# Designing a minibinder for a bacterial transcobalamin-like C-terminal domain

The target is a bacterial transcobalamin-like C-terminal domain-containing protein.

Target sequence: MDLVTVQITGGPSTSVAWTQGMNVQQAMELAYVAINNSQQFTYALQYYGSYGYLVMMINETYDSFFSSSAPYWYWELLVNGQPSSLGIDSEILNPGDEVTFQFSQYSANLHSKSSLQVKFDNQLKRD

Starting binder: DEEEIYESIKGSVLEDEDGDELEVDDDTEVTYDPDTRTLIVEQGDALFILKVKIENGEIDFVLLRMLKKKNN

This is the structural model for those sequences.
């Protein structure tokens, strides 16, 4: 009856049954079962306590958490095309919502509204 | 070295997507993993995942991700 869509940019897209109070993590779990093909959809999560879960890997493509050098990449969560900074266990869905995971590169040139800049007040870089 | 990383981030100002500033101080929880050069900075509702970049003897930080709690 009511559905939400889970899609991976450049990968699979599937719709799953929506229920009241459903979060993104639950939708991903249903999508995993519905696709029933680990070569088309697998994922791994990183836990950050009260901040929740972050997707660290989809289909053997890992974010840059374990990388020591640029460029840095991450799995960006989008709900209806809008970036989310919530853990997937905290992002609550409505009927008809589209959940998208996109493998995005961090860059000063990105058009993301969720970008963060680090400023150094007392630790200026010098030549 | 962890102590140099900690001293380098202390007093820094992190800015979220709304332009609100968070100053890293003694109450800010900071965790560093030297194997991955990953720094976790958390205060209040926000958690920041940073990469530590060391070039020419200088320590620099690059934001990887931000997470916010769903608490009002």
């Amino acid at each position: 009856m009511d559905l939400v869509t889970v899609q991976i940019t450049g990968g699979p897209s599937t719709s799953v049954a929506w229920t009241q109070g459903m979060n993104v993590q639950q939708a991903m779990e249903l999508a995993y079962v519905a696709i029933n093909n680990s070569q088309q959809f697998t994922y791994a999560l990183q836990y950050y306590g009260s901040y929740g879960y972050l997707v660290m890997m989809i289909n053997e493509t890992y974010d840059s958490f374990f990388s020591s050098s640029a460029p840095y990449w991450y799995w960006e969560l989008l709900v209806n095309g809008q970036p989310s900074s919530l853990g997937i266990d905290s992002e609550i869905l409505n009927p008809g919502d589209e959940v998208t995971f996109q493998f995005s590169q961090y860059s000063a040139n990105l058009h993301s509204k969720s970008s963060l800049q680090v400023k150094f007040d007392n630790q200026l870089k010098r030549d | 070295d962890e102590e140099e990383i900690y001293e380098s981030i202390k007093g820094s100002v992190l800015e979220d997507e709304d332009g609100d500033e968070l100053e890293v101080d003694d109450d800010t929880e900071v965790t560093y993993d030297p194997d991955t050069r990953t720094l976790i900075v958390e205060q209040g509702d926000a958690l920041f995942i940073l990469k530590v970049k060391i070039e020419n003897g200088e320590i620099d930080f690059v934001l990887l991700r931000m997470l916010k709690k769903k608490n009002n």

Every structure and every effect on binding described here comes from computation, not experiment.

## The binder's strands and the target's aromatic residues

Is the V13W/L47W/K51Y variant worth pursuing for binding?

Result: No, it is predicted to bind worse than the starting design, our first template. Binder Val13 makes a backbone hydrogen bond with target Lys119, binder Leu47 rests on target Tyr48 and Tyr51, and binder Lys51 hydrogen-bonds to the target backbone at Ser64, Phe65 and Ser67. With three aromatics substituted, no reliable pose emerges, perhaps through crowding or the loss of lysine's bonds.

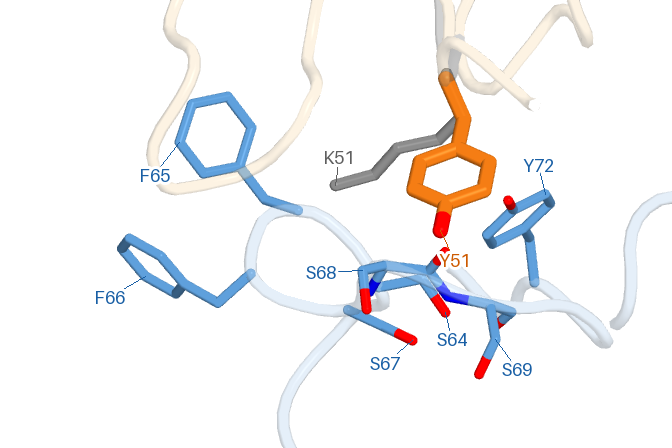
K51Y overlaid on the template's pose near target Ser64, Phe65 and Ser67, with the old side chain gray, the new one orange and target residues blue. The close-ups each come from a single predicted structure, whose polar contacts are dashed; the text goes by what most predictions agree on, which may be fewer bonds.

What's the likely effect of T38I/K51H/K69E?

Result: Likely a loss in binding. Binder Thr38 and Lys51 both hydrogen-bond to the backbone of target Phe65, and binder Lys69 to target Ser50. The variant's placement is uncertain. Isoleucine lacks a hydroxyl, histidine lacks lysine's reach and glutamate reverses the charge, so any could contribute.

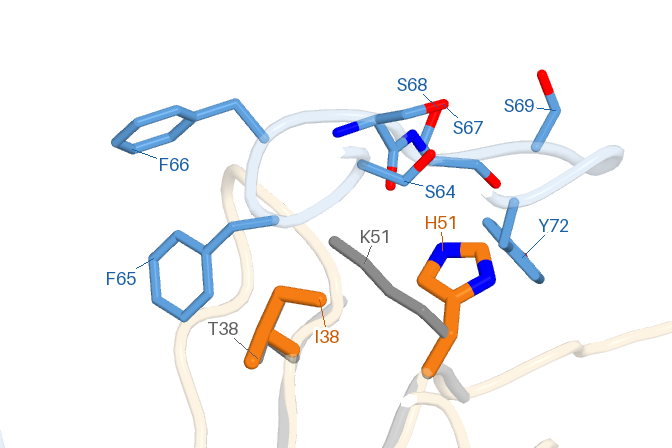
K51H and T38I overlaid on the template's pose near target Phe65, Ser67 and Tyr72.

Claim: the S8A/D20N variant and the template bind about equally. True or false?

Result: True, according to the prediction, and the template stays. Binder Ser8, in the helix, only grazes target Phe120, while Ala8 and both residues at binder position 20 make no lasting contact.

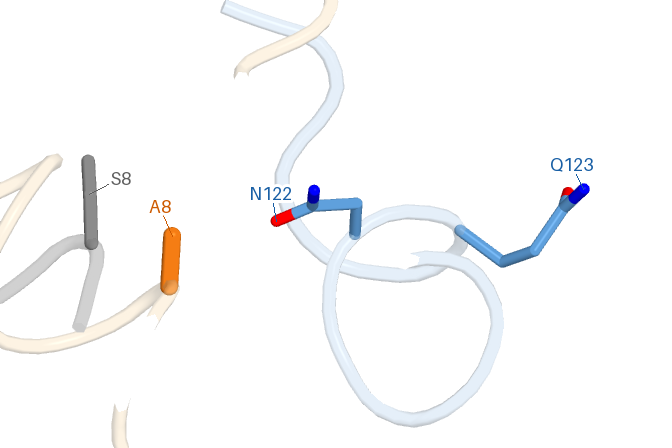
S8A with target Asn122 and Gln123.

Does I49P/R65E merit pursuing for binding?

Result: No, weaker binding is predicted. Binder Ile49 lies against target Tyr48 and Phe65, and binder Arg65 against target Leu54 and Tyr74. The variant cannot be placed reliably. Proline may disrupt the strand by removing a backbone NH, but the charge reversal could also matter.

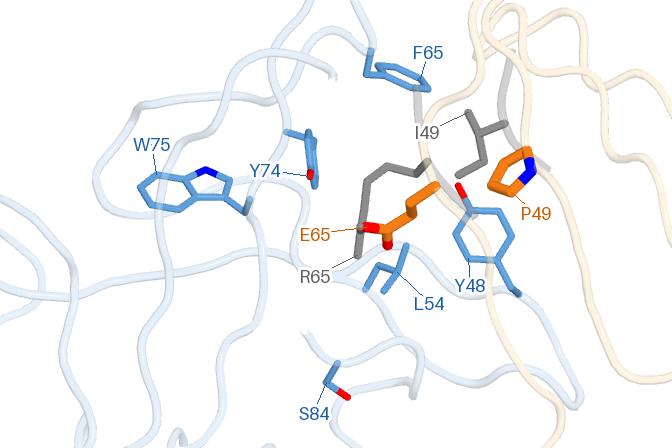
R65E and I49P with target Tyr48, Leu54, Phe65 and Tyr74.

What is L63W/L67F likely to do?

Result: Likely weaken binding. Binder Leu63 touches target Leu116, while binder Leu67 nestles among target Tyr48, Tyr51 and Leu54. The variant finds no convincing pose, suggesting that at least one site cannot take a rigid ring.

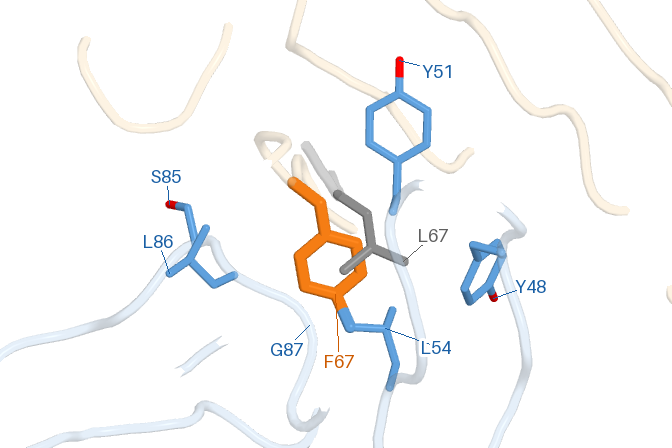
L67F with target Tyr48, Tyr51 and Leu54.

Claim: D20N/L63P/R65N leaves binding about the same. True or false?

Result: False; the variant is predicted to bind far better and becomes the template. The binder repositions, with its Pro63 meeting target Tyr106 and Leu110 where leucine met Leu116. Binder Asn65 keeps target Tyr74 but leaves Leu54. Binder Asn20 remains out of contact and made little difference alongside S8A, so the gain probably comes from the other two mutations, whose compact side chains may permit the new fit.

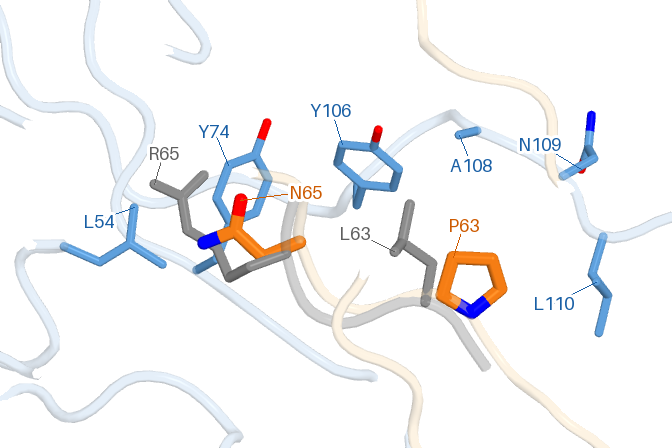
R65N and L63P near target Tyr74, Tyr106 and Leu110, with the old binder overlaid on the new pose.

## The target's Tyr106–Lys113 stretch and Tyr51 patch

Is E7A/S12N/T38I worth pursuing for binding?

Result: No, it is predicted to bind far worse. The pose moves: binder Ala7 picks up target Phe120, but Asn12 loses serine's faint contact with target Leu110 through Lys113. Binder Ile38 still touches target Phe65 without threonine's hydrogen bond, and binder Asn65 trades target Tyr74 for Leu54. The new helix contact apparently cannot offset these changes.

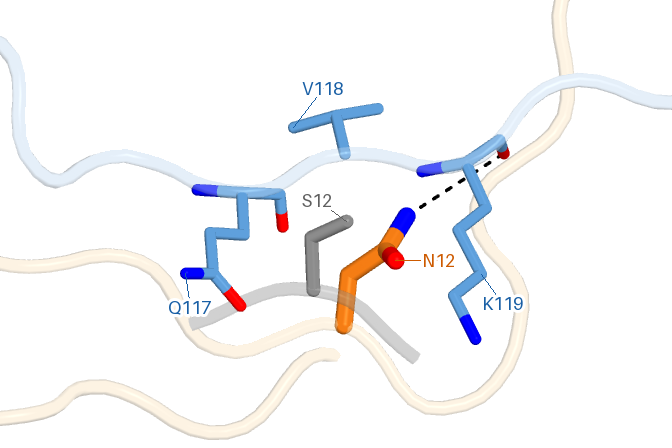
S12N near target Gln117, Val118 and Lys119, with the old binder overlaid on the new pose.

What's the likely effect of I49R/L67P?

Result: Likely a large loss in binding. Binder Ile49 and Leu67 both cover target Tyr48, and no dependable pose remains without them. Arginine brings charge to a hydrophobic patch, while proline shortens a side chain and may distort its strand.

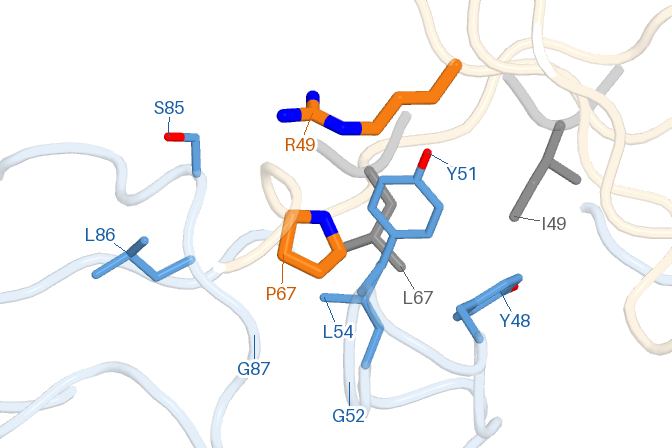
L67P and I49R with target Tyr48, Tyr51 and Leu54.

Claim: the S12M/E23F variant and the template bind about equally. True or false?

Result: False; the variant is predicted to bind better and becomes the template. As the pose adjusts, binder Met12 settles against target Leu110, His111 and Ser112, which serine only brushed. Binder Phe23 gives up glutamate's salt bridge with target Lys113 but stays against that residue, and binder Pro63 gains target Ala108. Added nonpolar contact plausibly outweighs the lost charge pair, though neither mutation is tested alone.

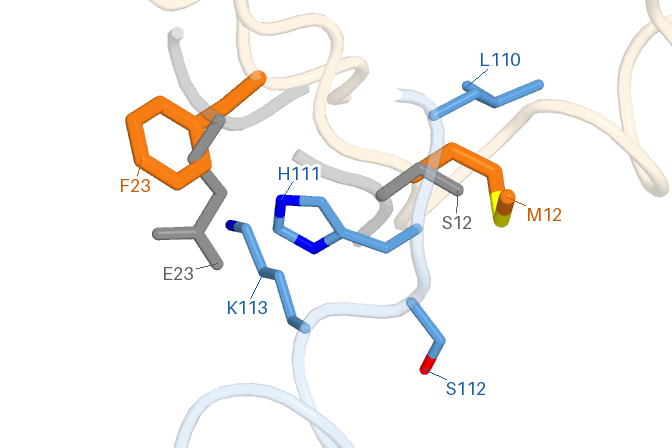
S12M and E23F with target Leu110, His111, Ser112 and Lys113.

Does L67W/K68I merit pursuing for binding?

Result: No, much weaker binding is predicted. In the template, binder Leu67 sits among target Tyr48, Tyr51 and Leu54, and binder Lys68 lies against target Ser85, sharing a backbone hydrogen bond. The variant has no trustworthy pose. Isoleucine could in principle keep that bond, making tryptophan's bulk the likelier culprit.

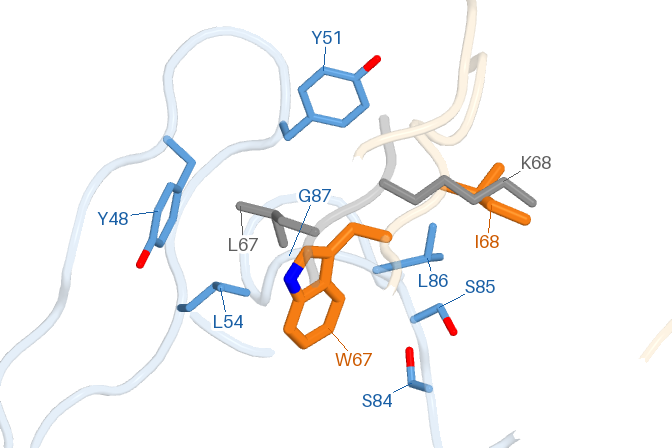
L67W and K68I with target Tyr48, Tyr51, Leu54 and Ser85.

What is A46D/L64F likely to do?

Result: Likely weaken binding. Binder Asp46 gains a backbone hydrogen bond to target Tyr51, which alanine hardly reached. Binder Phe64 keeps target Ser64 but exchanges leucine's contacts with Tyr72 and Trp73 for Asp63, Phe65 and Tyr74. Elsewhere, binder Ile9, Phe23 and Lys69 lose interactions with target Leu110, Lys113 and Ser50, respectively. The larger ring may gain local contacts at the expense of distant ones.

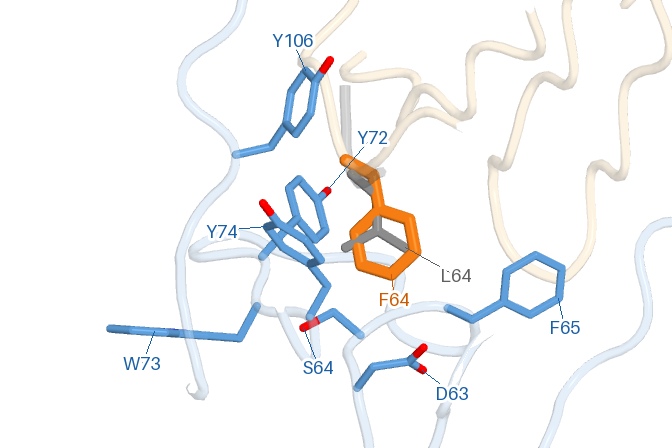
L64F with target Ser64, Phe65, Tyr72, Trp73 and Tyr74.

Claim: E15F/A46L leaves binding about the same. True or false?

Result: False; the variant is predicted to bind far worse. Binder Phe15 touches target Ser115 instead of forming glutamate's backbone hydrogen bond with Asn109, while binder Leu46 still only skims target Tyr51. The binder slides, pulling its Ile9 and Met12 off target Leu110. A new salt bridge from binder Lys70 to target Asp89 seems poor compensation for the disturbed strand pairing.

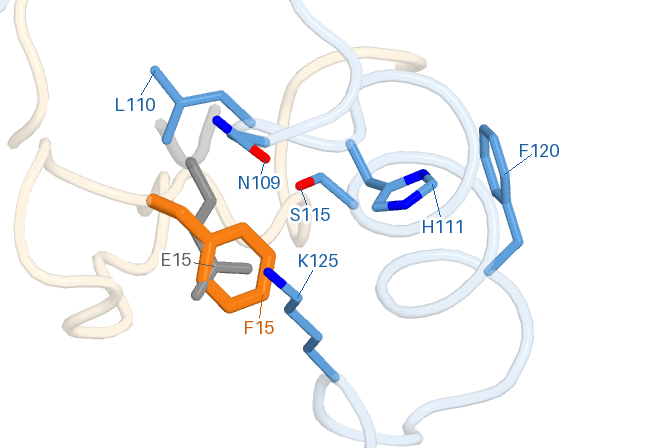
E15F with target Asn109, Leu110 and Ser115.

## Around target Tyr74 and the neighbouring loops

Is N65I worth pursuing for binding?

Result: No, it is predicted to bind far worse. Binder Asn65 rests on target Tyr74, and this mutation alone leaves the pose unresolved. Greater hydrophobicity is evidently not enough beside this ring; the site may need asparagine's shape or polar amide.

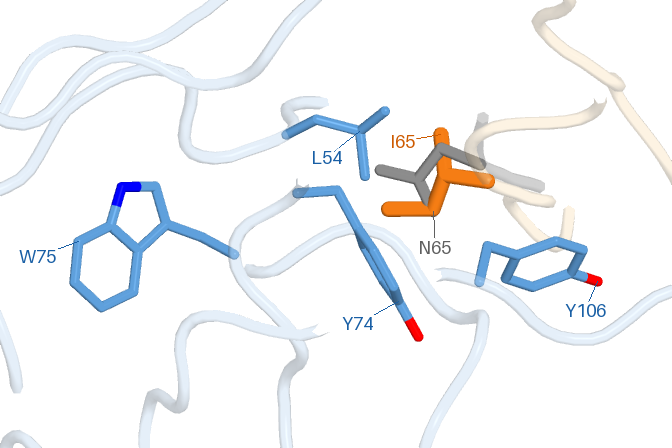
N65I overlaid on the template's pose near target Leu54, Tyr74 and Tyr106.

What's the likely effect of F23K/L67Y/K69A?

Result: Likely a large loss in binding, with no reliable pose. Binder Lys23 would put a positive charge beside target Lys113, Tyr67 would enlarge the leucine that fits against target Tyr48 and Tyr51, and Ala69 cannot make lysine's hydrogen bond to target Ser50. Their effects cannot be separated.

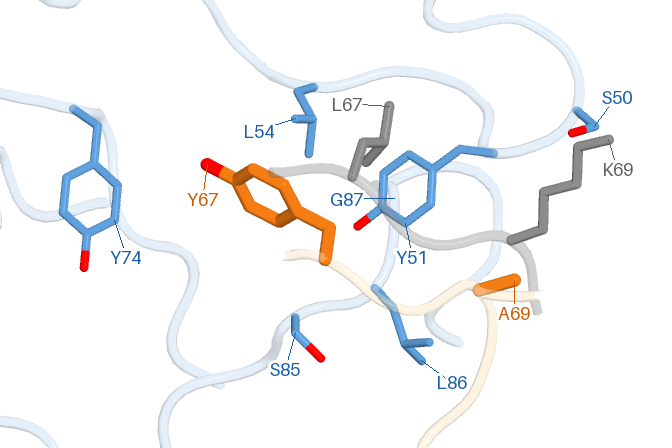
L67Y and K69A with target Ser50, Tyr51 and Leu54.

Claim: the T36P/A46Q variant and the template bind about equally. True or false?

Result: False; the variant is predicted to bind better and becomes the template. Binder Pro36 keeps threonine's contact with target Phe66 and may stiffen its own loop. Binder Gln46 gains a backbone hydrogen bond to target Tyr51, while binder Glu42 loses its bond to that residue. Asp46 made the same kind of bond in a weaker variant, so the contacts do not fully explain the gain.

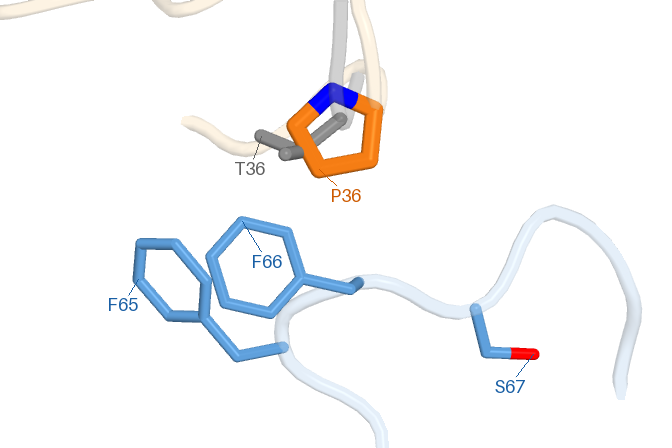
T36P with target Phe65, Phe66 and Ser67.

## Between target Tyr74 and Ser112

Does E4A/M12E/N65H merit pursuing for binding?

Result: No, much weaker binding is predicted, and the pose becomes uncertain. Binder Glu4 has no regular contact, so the other mutations are likelier causes. Binder Glu12 puts charge where methionine covered target Leu110, His111 and Ser112, and His65 replaces asparagine with a ring beside target Tyr74.

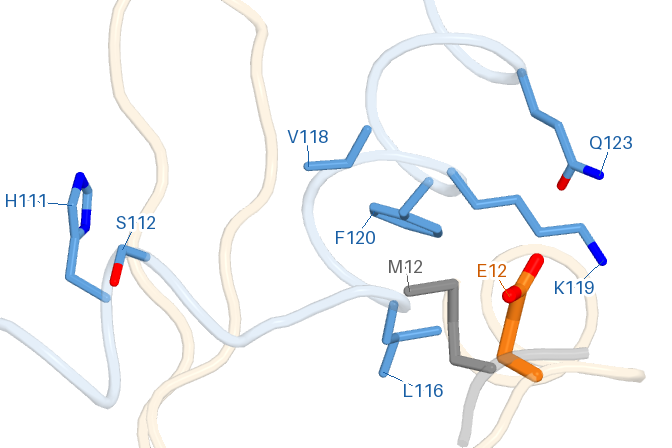
M12E with target His111, Ser112 and Leu116.

What is E17Y/K69I likely to do?

Result: Likely weaken binding greatly. Binder Glu17 hydrogen-bonds to target Ser107, whereas tyrosine merely brushes target Tyr74. Binder Ile69 keeps target Tyr51 but loses lysine's bond to Ser50. The pose shifts and binder Met12 leaves its patch, suggesting that these polar loop contacts help hold the alignment.

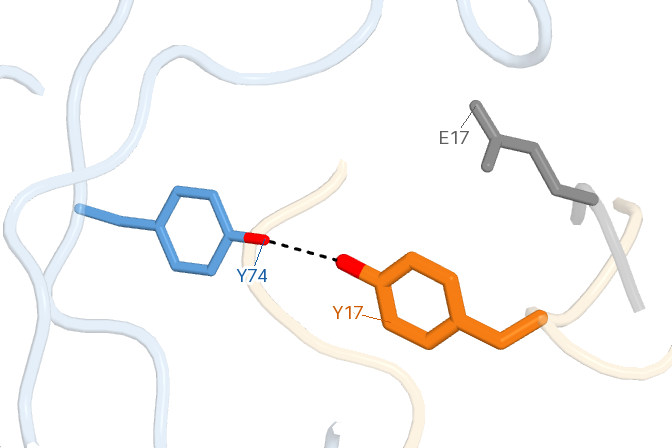
E17Y near target Tyr74, with the old binder overlaid on the new pose.

Claim: E42D/N65L leaves binding about the same. True or false?

Result: False; the variant is predicted to bind far worse. Locally it looks attractive: binder Asp42 adds a hydrogen bond to target Tyr51, and binder Leu65 reaches target Leu54 as well as Tyr74. However, binder Met12 abandons target Leu110 through Ser112 for Val118, and binder Val13 pairs with target Lys119, as in the starting design. This return toward the earlier alignment may explain the loss.

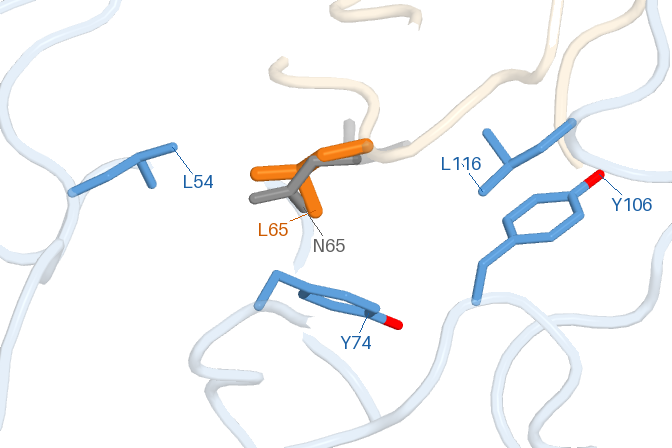
N65L with target Leu54, Tyr74 and Tyr106.

Is F48W worth pursuing for binding?

Result: Yes, it is predicted to bind better and becomes the template. Binder Trp48 retains phenylalanine's contact with target Tyr106 and extends to Ala108, while binder Glu17 gains a backbone hydrogen bond with target Ser107. Hydrogen bonds from binder Gln46 to target Tyr51 and binder Lys51 to target Ser64 disappear. The broader ring probably more than compensates by filling space along the target strand.

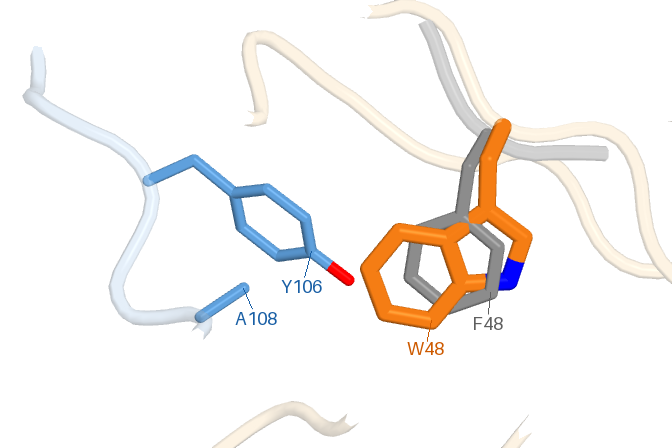
F48W with target Tyr106 and Ala108.

## What this target wants from a binder

The best design carries S12M/D20N/E23F/T36P/A46Q/F48W/L63P/R65N. It has a confidently modelled interface and is predicted to bind far better than the starting design.

Final binder: DEEEIYESIKGMVLEDEDGNELFVDDDTEVTYDPDPRTLIVEQGDQLWILKVKIENGEIDFVPLNMLKKKNN

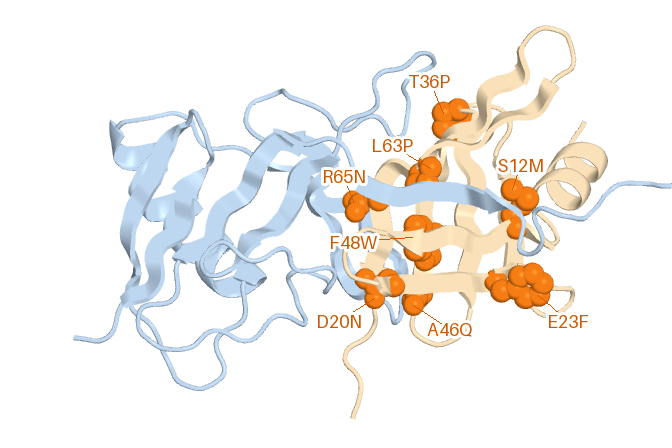
The whole final complex, with the target pale blue, the binder pale orange and side chains that differ from the start as orange spheres.

Along target Tyr106 through Lys113, the predictions favor backbone pairing backed by nonpolar side chains. Binder Val13, Glu15 and Glu17 pair with target His111, Asn109 and Ser107. Binder Met12 covers target Leu110, Phe23 meets Lys113, and Trp48 and Pro63 share Tyr106 and Ala108. Of these substitutions, only Trp48 is shown to help on its own.

On the target's other aromatic surfaces, the predictions favor aliphatic side chains: binder Leu47, Ile49 and Leu67 around target Tyr48, binder Leu64 near target Tyr72 and Trp73, and binder Pro36 against target Phe66. Beside target Tyr74, they favor a small, polar asparagine at binder position 65. They also favor keeping binder Thr38 and Lys51 bonded to the target Phe65 loop, and binder Lys69 bonded to target Ser50.

The predictions argue against isoleucine at binder position 65. Less directly, because other mutations accompany them, they disfavor leucine or histidine there, aromatics or proline at 67, proline or arginine at 49, and asparagine or glutamate at 12. Above all, they disfavor new local contacts that come at the cost of the binder's alignment along target Tyr106 through Lys113.